Side-chain chemistry of a minibinder against a thioredoxin family protein

A binder to this bacterial thioredoxin family protein must displace water from a chemically mixed site, where helices and loops place nonpolar side chains beside lysines and polar backbone groups.

Target sequence: MPKVQVEFINTCASCAEHEVNIKNAVEKYGDDVELKIYHAGKDVGYLKKYGMIFKGTMIINGRQKIDNLTKKNIEEAIDAAVRSNNS

Starting 64-residue minibinder: SELADLEELKRVLRRGLRRMRKGQIEDASPKMYRFYLRNYRITVRKIRKLKGEDDEEDDDDELD

Predicted starting complex, target first:
């Protein structure tokens, strides 16, 4: 039962909206999506995998990195990943 | 190994901190700089501990 892995690296106060949008977008898929959120300033667990991150970045399945986030591209990327995983 | 992982982390942090000091990072903030600098210092201390070194090297000089 493979799940889509969504990670978000929250780098600043302006990223709070992105965090909310990501949480809302993943809730629609229940157990099909796993979400991990790192807060820069508290968590450094992403550094070994992804290096230094300077702005809010969503990462799908450890491979697709998306910055310059919008509500639309968050929703589209997660939906595309879930549909690809279900194929 | 733990030491090899820490050395790699040190290299990642050093490179990024140098770019931030040079003004090469879009959207970098003083808060993010201090966060990564703190983690760089912690990483260097862990490496020194694993190597059994007690030298009081100034790790900020490596960033210049």
């Amino acid at each position: 039962m493979p799940k889509v892995q969504v990670e978000f690296i929250n780098t600043c106060a302006s990223c709070a909206e992105h965090e909310v949008n990501i949480k809302n977008a993943v809730e629609k898929y229940g157990d099909d999506v796993e979400l991990k959120i790192y807060h820069a300033g508290k968590d450094v667990g992403y550094l070994k995998k992804y290096g230094m991150i300077f702005k809010g970045t969503m990462i799908i399945n450890g491979r697709q990195k998306i910055d310059n986030l919008t509500k639309k591209n968050i929703e589209e990327a997660i939906d595309a990943a879930v549909r690809s995983n279900n194929s | 190994s733990e030491l090899a992982d820490l050395e790699e982390l040190k290299r990642v942090l050093r490179r990024g901190l140098r770019r931030m000091r040079k003004g090469q990072i879009e959207d970098a903030s003083p808060k993010m700089y201090r966060f990564y600098l703190r983690n760089y210092r912690i990483t260097v201390r862990k490496i020194r501990k694993l190597k059994g070194e007690d030298d009081e090297e100034d790790d900020d000089d490596e960033l210049d």

All structures and binding effects here are computed from modelled interfaces, not measured. Each trial edits the template, the best binder so far, and an edit carries forward only where stated.

When F35→I is introduced into the starting design, predicted binding improves greatly. With phenylalanine at this position in helix 2, the binder cannot be placed reliably on the target. The isoleucine only grazes target A40 and G41, so its smaller bulk may be what lets the helix settle against that loop. This variant becomes the template.

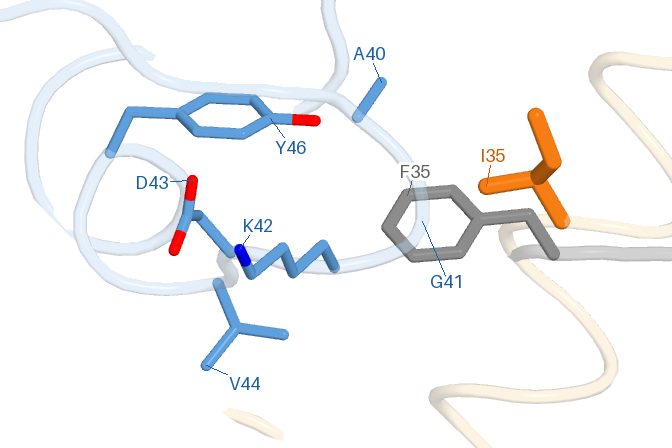
F35→I is shown near target A40 and G41, with the old side chain gray, the new one orange and target residues blue. Only one of the repeated predictions is pictured each time, with dashes for its possible hydrogen bonds; the text counts only contacts that most of the models share.

N39→S is predicted to impair binding. Both side chains skim target G41 and V44. Binder I35 gains packing against target A40 while binder Y36 leaves target L47, an exchange that does not clearly explain the decline.

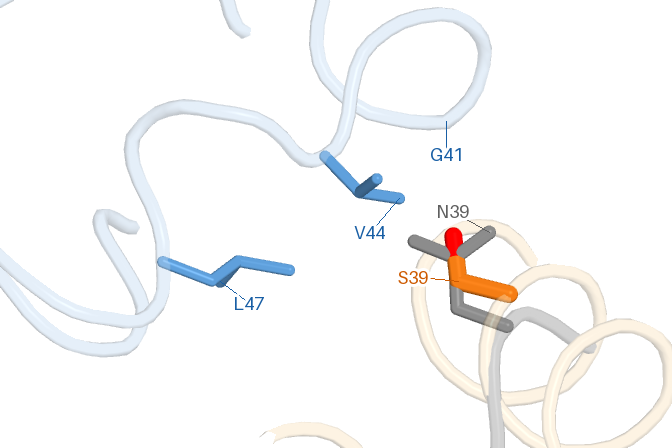
N39→S is shown with target G41, V44 and L47.

E8→A yields a binder expected to grip the target about as firmly as the template. The helix 1 glutamate rests against target K48, whereas alanine makes no lasting contact. That contact seems dispensable, or is offset as binder I35 settles on target A40.

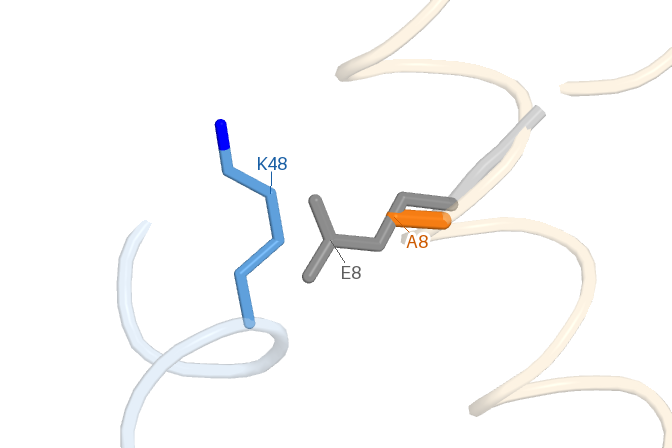
E8→A is shown with target K48.

N39→Q makes the design bind much the same in the model. The longer amide brushes target G41 and V44 just as asparagine does.

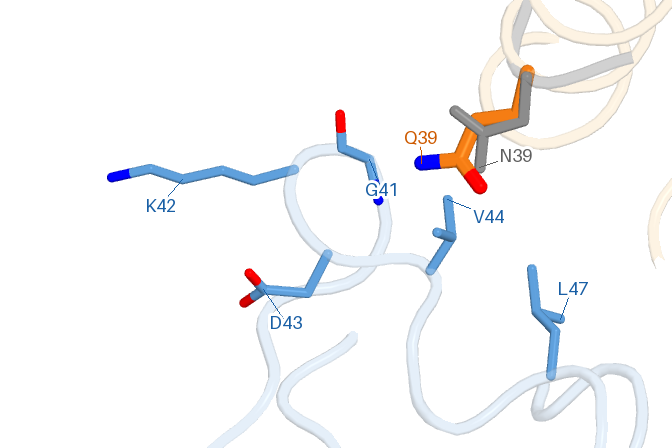
N39→Q is shown near target G41 and V44.

Once L17→I is introduced, the modelled interaction persists largely unaltered. Either isomer in helix 1 lies against target M52, whose flexible side chain may accommodate the different branching.

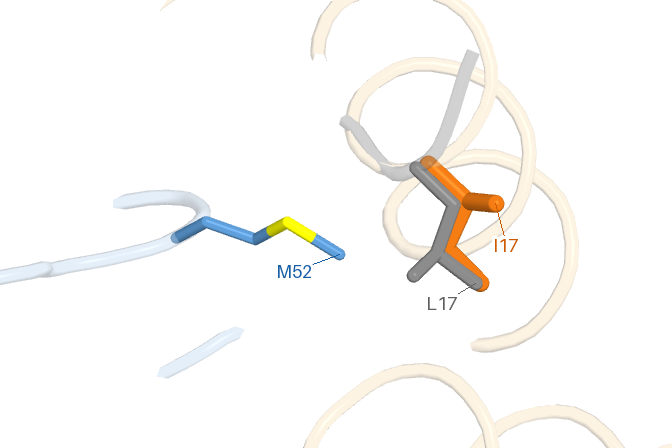
L17→I is shown with target M52.

For L13→A, predicted affinity is far lower than the template's. The helix 1 leucine packs against target M52, and with alanine the binder has no dependable placement. Removing three carbons probably takes away a nonpolar anchor.

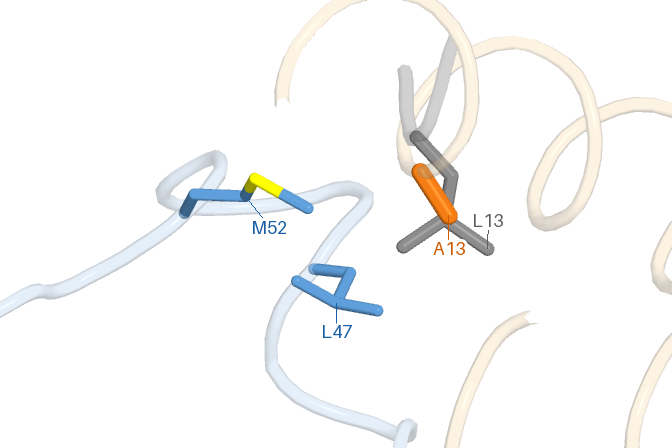
L13→A is shown with target L47 and M52.

When L9→I is introduced, computed binding improves. Leucine in helix 1 meets target V44 and L47, while isoleucine keeps only V44, and binder Y36 also leaves target L47. In return, binder D5 reaches target K48, binder I35 packs against target A40, and binder N39 hydrogen-bonds to that alanine's backbone. The benefit may come from reseating both helices. This variant becomes the template.

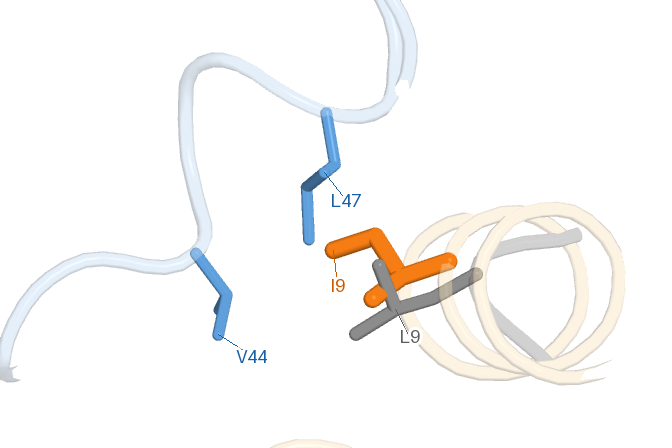
L9→I is shown with target V44 and L47.

V12→I + Y40→F + D61→A appears to have little effect on predicted binding. Binder V12 touches target L47 and G51, and isoleucine retains L47. The other two positions, in helix 2 and the tail, make no stable target contact before or after.

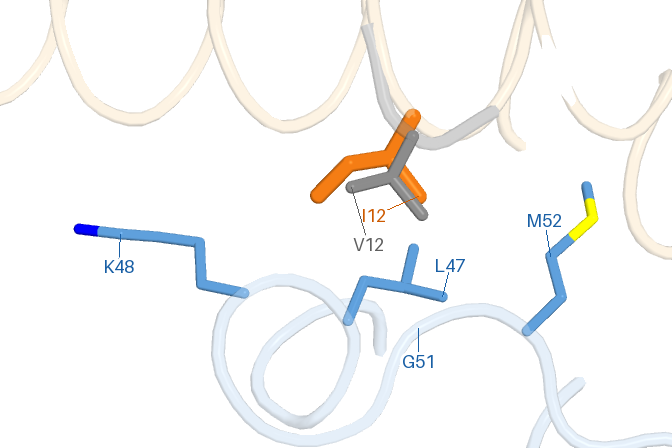
V12→I is shown with target L47, K48, G51 and M52.

L13→M yields a binder predicted to grip the target far less firmly. Both residues contact target L47 and M52, so the contacts alone do not explain the loss. Together with the alanine result, this suggests a need for leucine's branched shape, which a flexible, unbranched chain reproduces poorly.

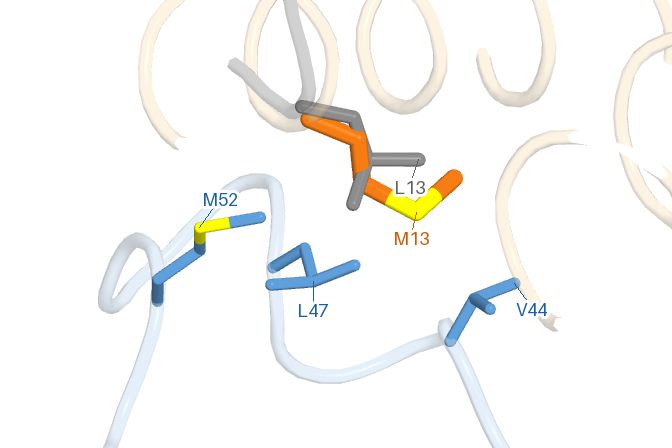
L13→M is shown with target V44, L47 and M52.

K22→R makes no appreciable difference to modelled binding. The edit preserves a positive charge in helix 1, and neither side chain steadily engages the target.

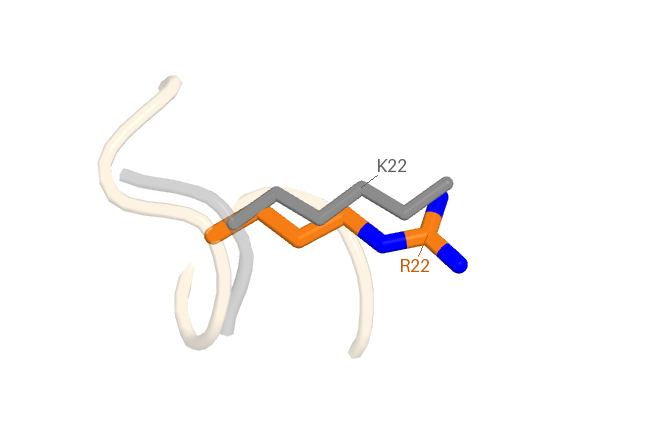
K22→R is shown with no target residue close enough to draw.

Once M20→L is introduced, the predicted interaction weakens. Both helix 1 residues lie against target F54, and binder I9 even gains target L47. Methionine's reach and polarizable sulfur may suit the aromatic ring better, though the contacts do not establish this.

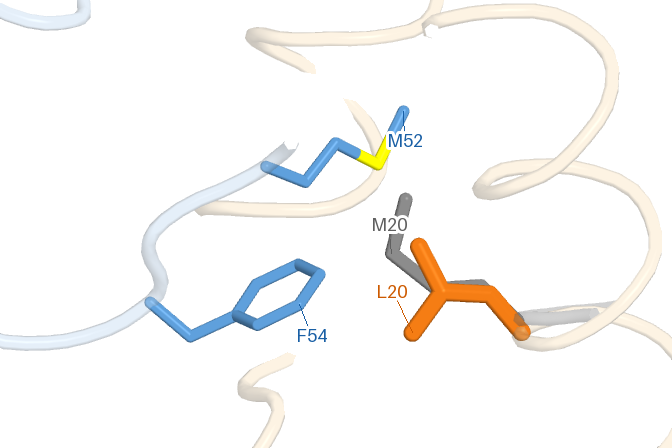
M20→L is shown with target M52 and F54.

For I25→V, computed affinity is similar to the template's. The shorter loop residue still reaches target F54, and binder A28 loses its contact with that ring at no evident cost.

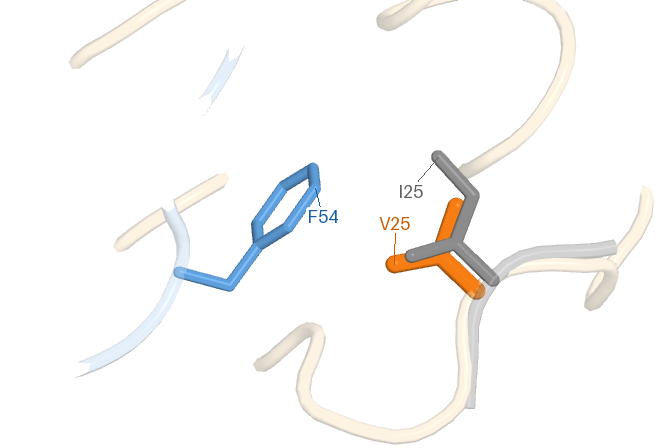
I25→V is shown with target F54.

When D54→P is introduced into the template, predicted binding holds steady. Neither residue at this tail position holds on to the target. Binder D5 slips from target K48, again suggesting that packing against this lysine is optional.

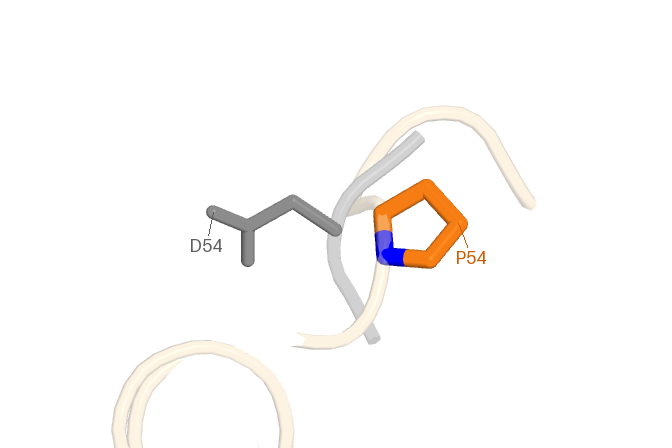
D54→P is shown with no target residue close enough to draw.

E8→N + Y36→F + R38→Q is predicted to impair binding severely. In helix 2, binder Y36 hydrogen-bonds to target Y46 and the backbone of target I53 while packing against target M52 and F54. Phenylalanine keeps the packing but, lacking the hydroxyl, loses both bonds. Binder N8 only grazes target K48, whereas binder Q38 bonds to the backbone of target G41, a residue the arginine merely brushes. Elsewhere, binder I9 gains target L47 and K48, while binder V12 and A28 lose target L47 and F54, respectively. The missing hydroxyl is a plausible cause, but this trial does not isolate it.

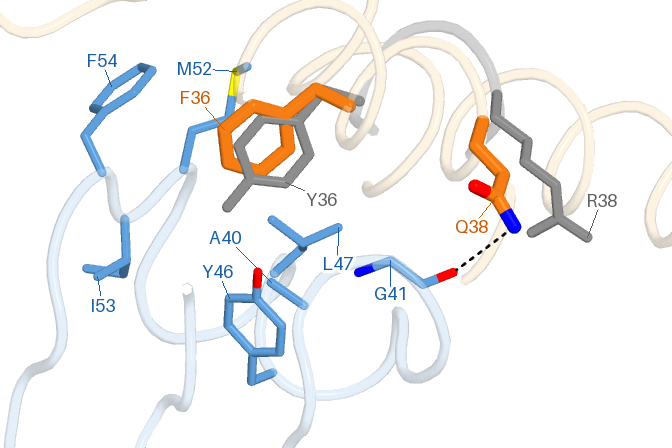
Y36→F + R38→Q is shown near target G41, Y46, M52, I53 and F54.

V12→I + I42→A + V44→I yields a binder expected to grip about as firmly as the template. Binder I12 again keeps target L47 without G51, and the two helix 2 positions lack steady contacts in either form. A new salt bridge between binder E8 and target K48 accompanies no net gain.

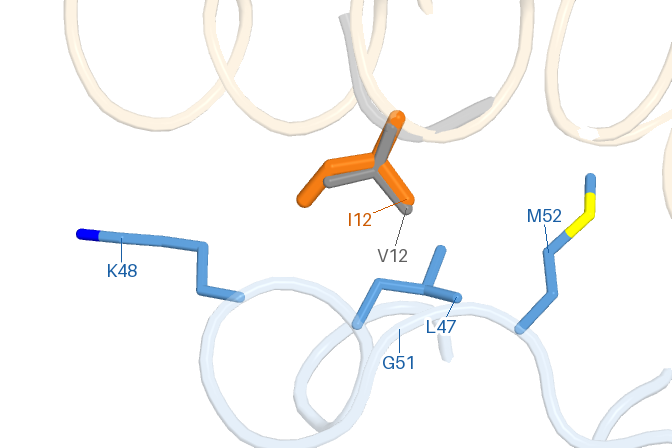
V12→I is shown near target L47 and G51.

E8→Q + M20→W + Y36→V makes the design bind far worse in the model. Binder Q8 and W20 keep their predecessors' partners, target K48 and F54. Binder V36 retains only target M52, giving up F54 and both hydrogen bonds. Binder L13 and A28 lose target M52 and F54, while binder V12 and M32 gain target M52 and A40. Suspicion again falls on losing the tyrosine, although the bulky tryptophan or the lost charge could contribute.

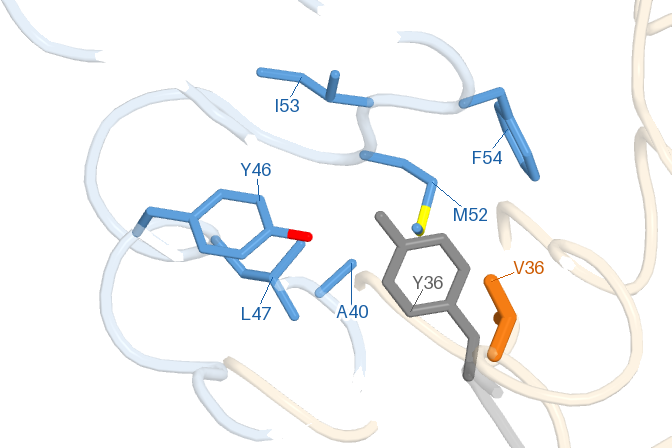
Y36→V is shown near target Y46, M52, I53 and F54.

Once V12→I + N39→S + E57→A is introduced, the predicted interaction strengthens. Binder N39 bonds to the backbone of target A40 and rests on target V44, whereas the shorter serine bonds to the backbone of target G41. Binder I12 trades valine's packing for light contact with target L47, K48, G51 and M52, and tail position 57 remains uninvolved. Binder I9 gains target L47 and K48 and binder R38 settles on target G41, while binder L13 and A28 release target M52 and F54. Since serine alone is unfavorable in an earlier template, its effect may depend on its neighbors, and no single edit can take the credit. All three enter the template.

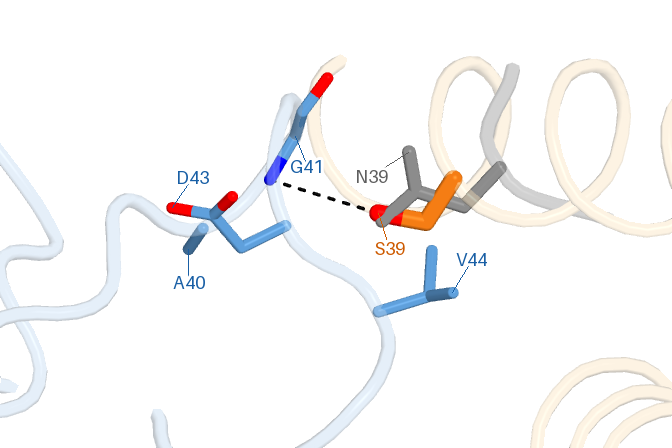
N39→S is shown with target A40, G41, D43 and V44.

For I9→A + L13→I + K31→M, predicted affinity is lower than the template's. Binder A9 keeps target V44 but loses L47 and K48, and binder I13 preserves leucine's contact with target L47. In helix 2, K31 skims target A13, whereas methionine rests on target C12. Binder I12 gains target L47, but binder D5, R38 and I42 lose packing against target K48, G41 and K42, respectively. A poorer nonpolar fit along helix 1 may be responsible, though the edits are not separated.

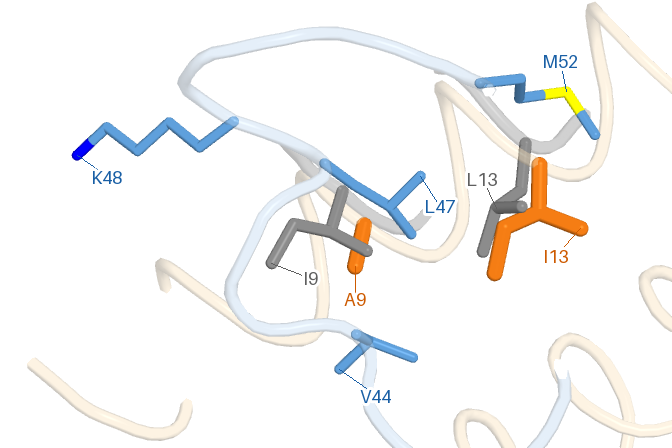
I9→A + L13→I is shown with target V44, L47, K48 and M52.

The best design overall carries L9→I + V12→I + F35→I + N39→S + E57→A. Its interface is modelled with confidence, and its predicted binding is far better than that of the starting design.

Final sequence: SELADLEEIKRILRRGLRRMRKGQIEDASPKMYRIYLRSYRITVRKIRKLKGEDDEADDDDELD

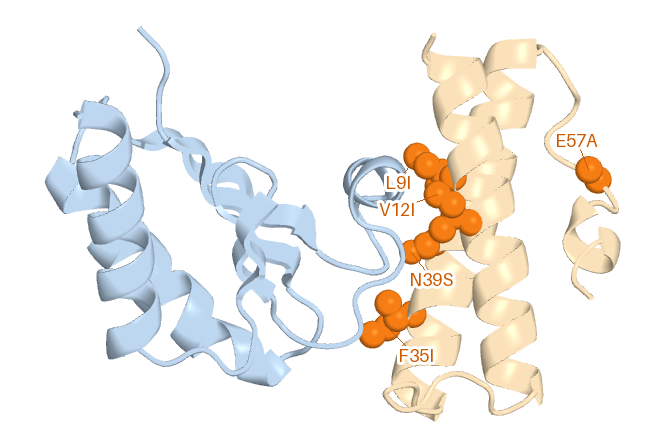
The final complex is shown with the target pale blue, the binder pale orange and side chains that differ from the start as orange spheres.

The predictions favor closely fitted nonpolar side chains over target V44, L47, M52 and F54: isoleucine at binder position 9, leucine at 13, methionine at 20, and isoleucine or valine at 25. Binder M32 also covers target T11 and F54, but is untested. At binder position 36 they point, through combined edits only, to tyrosine, whose ring packs while its hydroxyl bonds to target Y46 and the I53 backbone. Beside target A40 and G41, they favor isoleucine over phenylalanine at binder position 35, with binder R38 and S39 supplying hydrogen bonds to the target backbone in the final context.

The models disfavor alanine or methionine at binder position 13, leucine at 20 and, less certainly, replacing Y36 or shortening I9. Acidic contacts with target K48 and the binder's tail appear to matter less than side-chain shape at the nonpolar center of the site.